# Designing a minibinder against a DUF3847 protein

The target is a DUF3847 domain-containing protein from Selenomonas, or possibly one domain of it.

Target sequence: MASLKQMEKRWENLRRKQEALQQEMKKTKRNMEVQRTNDIGRIIRKTGFPVHNMAILIGALVHAKERIDAGDHQTMDQYISCYTRFQAEHPDAGLDDFMEEAAVQQEEIPESLGSEGGEETNGE

Starting binder sequence: SRLSRFLEELAEFARRLVREEAAENGEDPDAAEASGEPSEESFQRFLRFLSRKIVELNRYLRSR

Predicted structure:
């Protein structure tokens, strides 16, 4: 026979477990962001892009934006061709894993609503 | 387009990083923007920003 005081203690223990899990999730998300940052940096350096020159970096970004805004599909096809060639030449860069991993991280949606709580299950 | 906005935000952030680092060092931000070499710390900040924007872009593309 559980007293009210024993039930209150059980409730508090469950609440502490929930808070601990939330903290572990936050820590995991931070670690995933750090890992993703390291991976993208490694990939960029393998491309041989001159990372020491921000003027070239900014110029490349602006140029690509201008081509997209102009609807220049030929240039977009060239970008995809360069990407495909890079993948073929550098299978050890982990680009496939990075692209797949980034997509999975997006899909971590809490389905803890459990019941039909579907008034707003904002799926991604 | 969403990709165009993504590229614009990356370029703007990179420009700001170069200008802010130059100002902190007492250098001309306009000159640094033209030929600046970022510190490793600033480049790491750019990579963190890029990482976040890639996740945001992937989320948008998958929600369509």
């Amino acid at each position: 026979m559980a007293s009210l005081k024993q039930m209150e203690k059980r409730w508090e223990n469950l609440r502490r477990k929930q808070e601990a899990l939330q903290q572990e999730m936050k820590k995991t998300k931070r670690n995933m962001e750090v890992q993703r940052t390291n991976d993208i940096g490694r990939i960029i350096r393998k491309t041989g892009f001159p990372v020491h020159n921000m003027a070239i970096l900014i110029g490349a970004l602006v140029h690509a934006k201008e081509r997209i805004d102009a609807g220049d599909h030929q240039t977009m096809d060239q970008y995809i061709s360069c990407y495909t060639r890079f993948q073929a030449e550098h299978p050890d860069a982990g680009l496939d894993d990075f692209m797949e991993e980034a997509a999975v991280q997006q899909e971590e949606i809490p389905e803890s609503l459990g019941s039909e709580g579907g008034e707003e299950t904002n799926g991604e | 387009s969403r990709l165009s906005r993504f590229l614009e935000e990356l370029a703007e952030f990179a420009r700001r990083l170069v200008r802010e680092e130059a100002a902190e060092n007492g250098e001309d931000p306009d000159a640094a923007e033209a030929s600046g070499e970022p510190s490793e710390e600033s480049f790491q900040r750019f990579l963190r920003f890029l990482s976040r924007k890639i996740v945001e872009l992937n989320r948008y593309l998958r929600s369509r």

Every structure and every change in binding described here comes from computation, not from measurement.

1. What do Phe46Ile and Glu56Asp do to the starting binder, our first incumbent (the best design so far)? The variant scores far below it, and both substitutions are dropped. In the incumbent, Phe46 rests against target Leu57, while Glu56 makes no lasting contact. The variant cannot be placed reliably on the target, so there are no new contacts to compare. Losing the aromatic ring may leave a gap, but isoleucine and aspartate also suit a helix less well than the residues they replace.

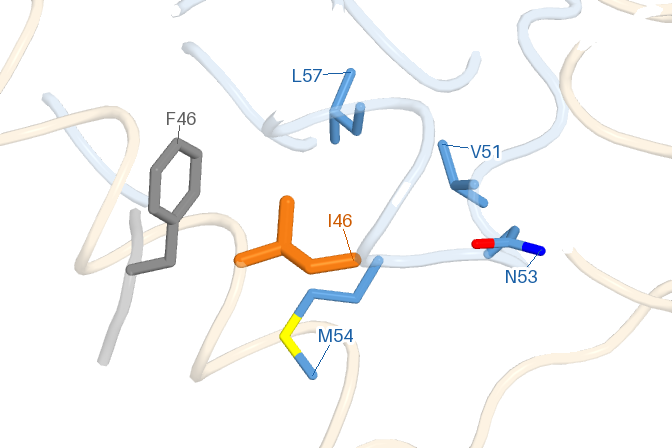
Phe46Ile near target Val51, Met54 and Leu57, with the old side chain in gray, the new one in orange and target residues in blue. Here and below, any dashes link polar atoms that lie close in one sampled model; the text follows the consensus of the predictions, so the two can differ.

2. How does Asn58Phe fare? It is predicted to be neutral, so the incumbent stays. Binder Asn58 lies against target Gln106 and makes a hydrogen bond involving the backbone. Phenylalanine instead meets target Met99, Ala102 and Ala103, and this nonpolar contact may just compensate for the lost bond.

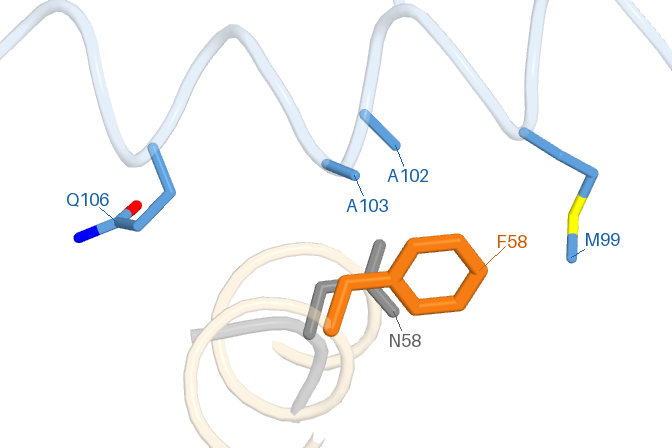
Asn58Phe beside target Met99, Ala102, Ala103 and Gln106.

3. What about Asn58Leu together with Arg64Gln? The pair comes out ahead in the prediction and forms the new incumbent. Leu58 trades target Gln106 for Met99 and Ala102, although binder Ser51 loses its hydrogen bond to target Arg36. Leucine favors helices and may fit this nonpolar patch more easily than phenylalanine. Binder position 64 has no steady contact before or after, but its substitution removes a positive charge, so leucine cannot take sole credit.

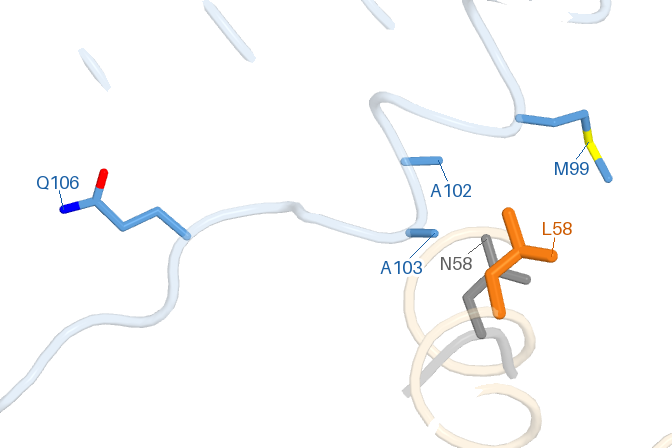
Asn58Leu with target Met99, Ala102, Ala103 and Gln106.

4. What happens with Ala11Ile and Ser51Gln? Predicted affinity rises, and both are carried forward. Binder Ala11 touches only target Leu61, whereas isoleucine also reaches Val62 and Lys65. Ser51 lies against target Arg36, while the longer glutamine hydrogen-bonds to it and also meets Glu33 and Thr37. Binder Arg48 loses contact with that threonine. Both larger side chains plausibly fill unused space, though their contributions cannot be separated.

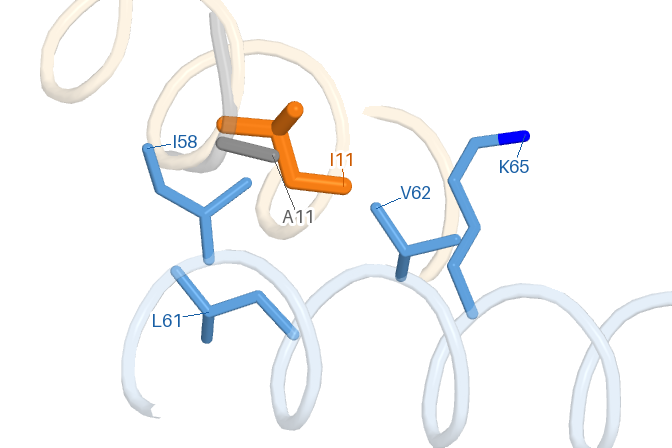
Ala11Ile among target Ile58, Leu61, Val62 and Lys65.

5. Do Glu8Asp and Glu37Asn alter the prediction? The variant scores level with the incumbent and is set aside. Asp8 keeps the contact of Glu8 with target Lys65 and adds a salt bridge, while Asn37 only grazes target His52, which Glu37 rested against. Binder Ser4 also gains a hydrogen bond to that lysine, and binder Arg59 a contact with target Val104. Gains and losses may cancel, or these contacts may be worth little.

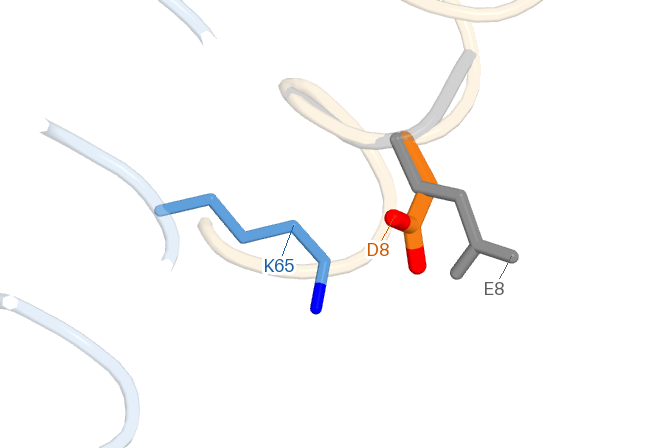
Glu8Asp next to target Lys65.

6. What follows from Gln51Thr and Ile54Trp? This is a much poorer predicted binder, and the incumbent stands. Thr51 hydrogen-bonds to target Thr37 instead of Arg36, and exchanges contact with Glu33 for Ile40. Binder Ile54 sits against target Ile40 and Phe98, but tryptophan merely brushes Phe98 and Met99. Nearby, binder Leu47 and Val55 lose nonpolar contacts. The bulky ring may not fit between the helices, though threonine could share the blame.

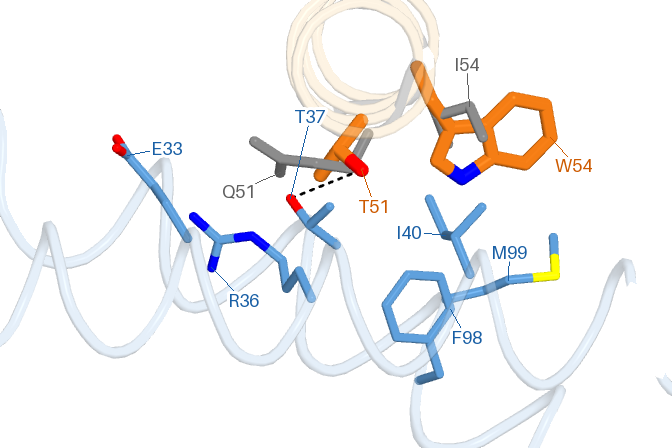
Gln51Thr and Ile54Trp with target Glu33, Arg36, Thr37, Ile40, Phe98 and Met99.

7. How does Leu7Val compare? Predicted affinity holds steady, and leucine stays. Binder Leu7 contacts target Ala64 and Lys65, while valine contacts Leu61 and Lys65. One nonpolar neighbor replaces another, suggesting that this site tolerates some variation in side-chain size.

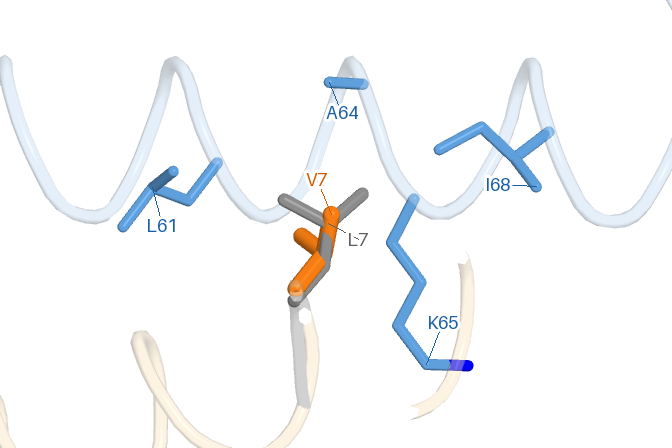
Leu7Val facing target Leu61, Ala64, Lys65 and Ile68.

8. What is the effect of Arg15Tyr with Gln51Tyr? Together they are predicted to be neutral, and neither is kept. Tyr15 has only a faint contact with target Ile58, against which the arginine lay. Tyr51 retains target Glu33 and Arg36 and reaches Phe98, but gives up Thr37 and the hydrogen bond to Arg36. Elsewhere, binder Leu17 and Ala34 gain contacts with target Met54 and Ala55, respectively. New packing may offset the lost bond, which does not appear indispensable.

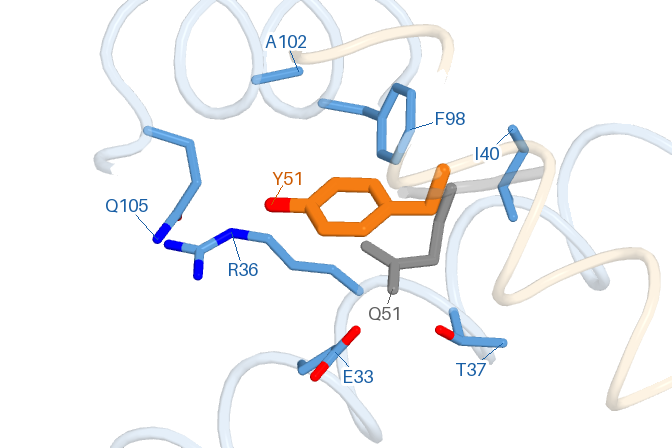
Gln51Tyr with target Glu33, Arg36, Thr37 and Phe98.

9. Where do Phe43Trp and Leu47Ser leave the design? It comes out behind in the prediction, so both are discarded. Trp43 keeps the phenylalanine's contact with target Val51 and adds Ile44. Ser47 scarcely reaches target Ile40 and Gly41, which leucine covered, and binder Gln51 shifts its hydrogen bond to the backbone of target Arg36. Glycine has no side chain, so a small polar residue opposite it probably leaves a hollow. The tryptophan's own effect is unknown.

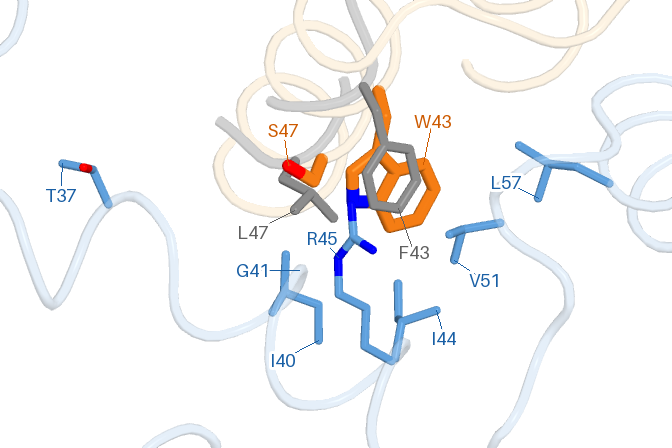
Phe43Trp and Leu47Ser with target Ile40, Gly41, Ile44 and Val51.

10. How do Glu8Lys and Glu40Ile perform? Predicted affinity falls sharply, and the incumbent remains. Lys8 still lies against target Lys65, now pairing like charges. Ile40 in the binder loses the glutamate's salt bridge to target Arg45 and finds no steady partner. Binder Leu10 also leaves target Leu61, and binder Gln51 loses its bond to target Arg36. Each substitution removes an acid facing a basic residue, so either or both could be responsible.

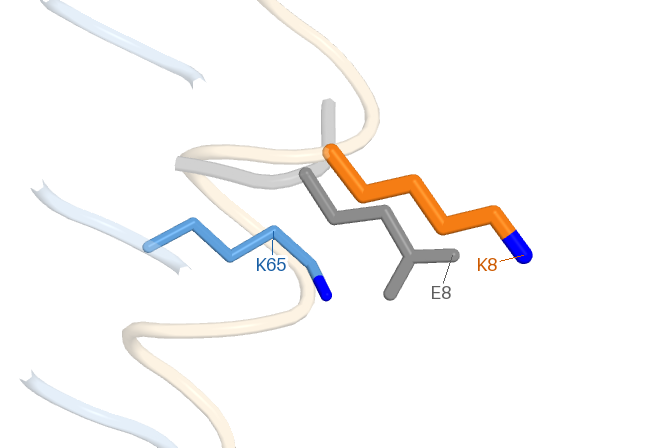
Glu8Lys opposite target Lys65.

11. What does Leu50Gln do alone? It is predicted to be strongly deleterious and is rejected. Binder Leu50 only lightly touches target Ile40 and Ile44, yet with glutamine the model finds no dependable binding arrangement. Such slight contacts do not explain the size of the loss. The leucine may support the binder's own fold, or sit in surroundings too nonpolar for an amide.

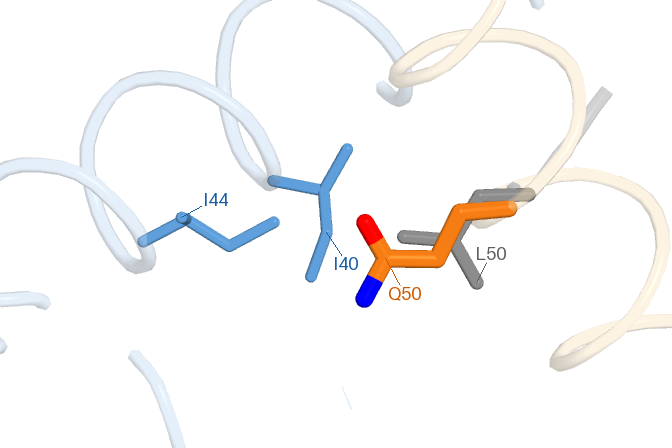
Leu50Gln laid onto the incumbent's pose, near target Ile40 and Ile44.

12. What comes of Pro38Val? The variant scores above the incumbent and replaces it. Like proline, valine in this binder loop contacts target His52 and Met54, but it adds a backbone-to-backbone hydrogen bond with His52. Proline lacks the amide hydrogen needed to donate such a bond, a likely reason for the gain. Contacts also shift elsewhere: binder Phe43 and Phe46 gain target Arg45 and Met54, respectively, while binder Ile11 and Leu47 lose target Lys65 and Ile40.

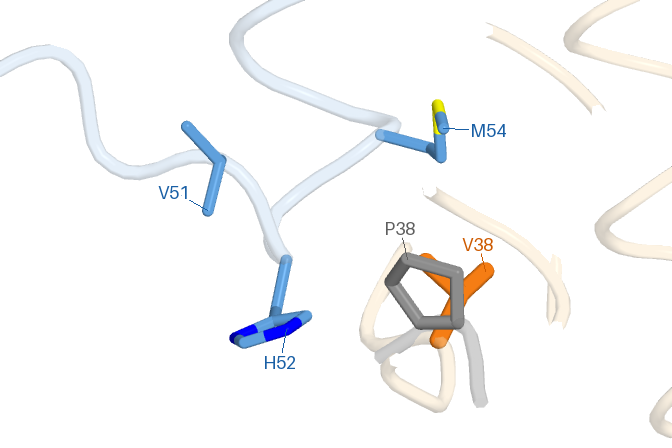
Pro38Val alongside target Val51, His52 and Met54.

13. Do Ser35Asp and Val38Ile change anything? The prediction is essentially unchanged, and the incumbent is retained. Binder position 35 skims target Asn53 and Ala55 with either residue. Ile38 preserves valine's contacts with target His52 and Met54, including the backbone bond. This fits the idea that the bond matters more than the exact size of the side chain.

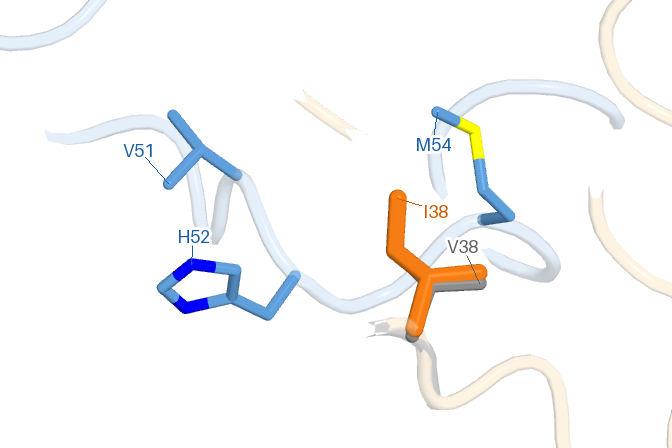
Val38Ile alongside target Val51, His52 and Met54.

14. How does the design respond to Leu47Lys and Gln51Asn? It becomes a poorer predicted binder, so neither is adopted. Lys47 keeps leucine's contact with target Gly41 and adds Thr37, but brings a positive charge close to Arg45. Asn51 still hydrogen-bonds to target Arg36, while trading Glu33 and Thr37 for Ile40. Binder Ile54 and Val55 lose their contacts with target Ile40 and Arg36, respectively. Charge repulsion and looser packing are both plausible causes.

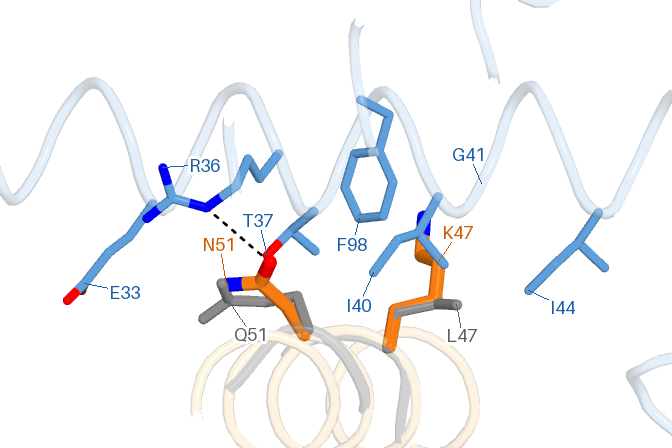
Gln51Asn and Leu47Lys with target Glu33, Arg36, Thr37, Ile40 and Gly41.

15. What results from Ala34Lys and Arg59Gln? The variant scores about even with the incumbent, which stays. Binder position 34 hardly touches target Ala55 in either form. Arg59 hydrogen-bonds to the backbone of target Ala102 and Val104 and contacts Ala103 and Gln106, but also sits near the positive Arg36. Glutamine only skirts that stretch of the target. Relief from repulsion may balance the lost bonds.

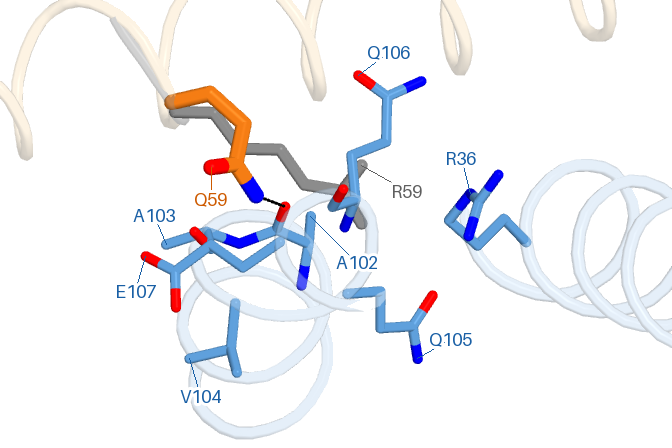
Arg59Gln with target Arg36 and the stretch from Ala102 to Glu107.

16. Does Arg62Gln make a difference? It is predicted to be neutral and is not carried forward. Binder Arg62 rests on target Ala103, while glutamine makes glancing contact with Ala103, Val104 and Gln105. This position near the binder's end seems to contribute little.

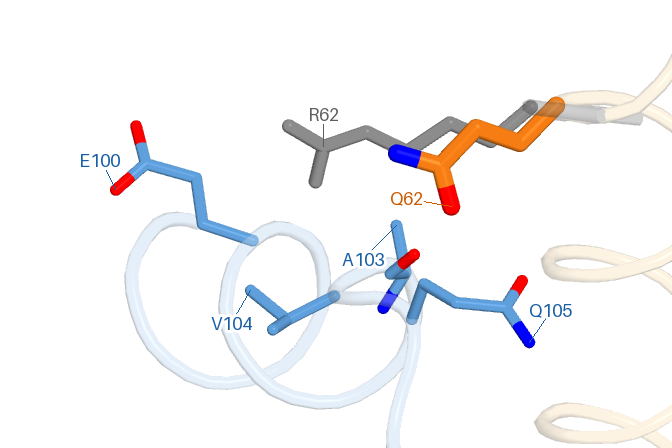
Arg62Gln near target Glu100, Ala103, Val104 and Gln105.

17. What do Ser4Ala and Leu10Phe bring? The pair comes out far behind in the prediction and is dropped. Binder Ser4 hydrogen-bonds to target Lys65 and Asp69, whereas alanine, lacking the hydroxyl, simply touches Lys65. Phe10 contacts target Leu61 as leucine does. Farther away, binder Arg59 loses its bond to target Val104. The missing serine bonds are the most visible explanation, but the larger ring might also crowd the binder's core.

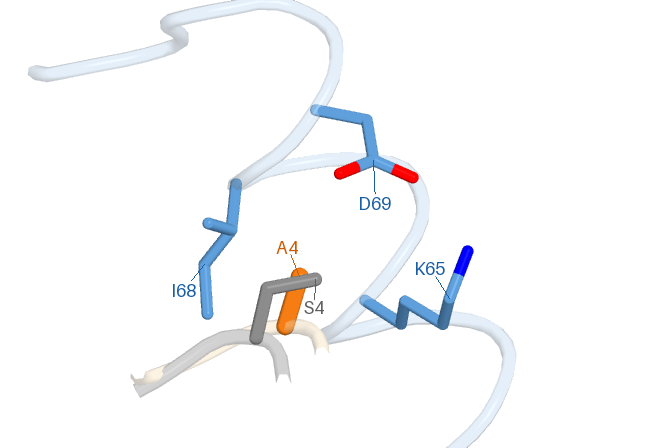
Ser4Ala beside target Lys65, Ile68 and Asp69.

18. What is the outcome of Glu8Lys paired with Leu50Asp? The variant scores far below the incumbent, and both are rejected. Lys8 again takes the glutamate's place against target Lys65. Asp50 loses even leucine's light contact with target Ile40 and Ile44, and binder Arg59 again loses its bond to target Val104. Given trial 11, a charged group at position 50 could account for the fall. Glu8Lys is never tested alone, so its cost remains uncertain.

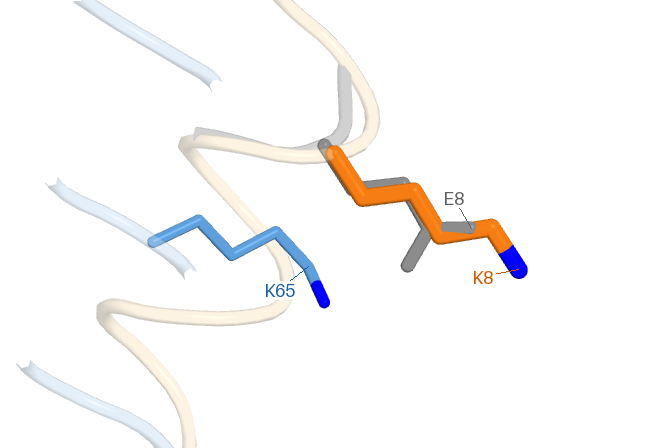
Glu8Lys facing target Lys65.

The best design overall is the incumbent from trial 12, carrying Ala11Ile, Pro38Val, Ser51Gln, Asn58Leu and Arg64Gln. It scores far above the starting binder, and its interface is modelled with confidence.

Final binder sequence: SRLSRFLEELIEFARRLVREEAAENGEDPDAAEASGEVSEESFQRFLRFLQRKIVELLRYLRSQ

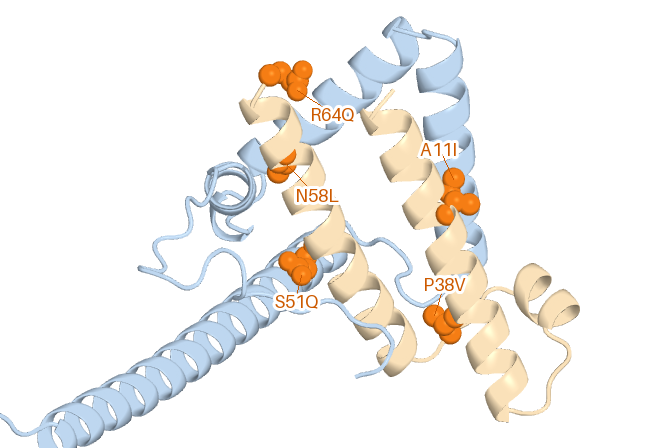
The whole final complex, with the target in pale blue, the binder in pale orange and the side chains that differ from the start as orange spheres.

Against this target, the predictions favor nonpolar packing flanked by well-matched polar groups. On the binder's first helix, that means aliphatic residues at 7, 10 and 11 against target Leu61, Val62 and Ala64. It also means keeping Ser4 for target Lys65 and Asp69, and an acid at 8 opposite Lys65. In the binder's loop, valine or isoleucine at 38 allows a backbone bond to target His52, next to the one between binder Gly36 and target Met54.

On the binder's last helix, the favored design pairs Glu40 with target Arg45 and sets Phe43 and Phe46 against target Val51 and Leu57. Binder Leu47, Leu50 and Ile54 cover the area around target Ile40 and Gly41. A long side chain such as glutamine at 51 spans target Glu33 and Arg36, and leucine at 58 meets target Met99 and Ala102. Binder positions 59 and 62 appear more forgiving.

The predictions argue most directly against proline at binder position 38 and a polar residue at 50. Other warnings come only from paired substitutions and are less certain: polar or charged residues at 47, tryptophan at 54, lysine at 8, and the loss of Ser4, Glu40 or Phe46.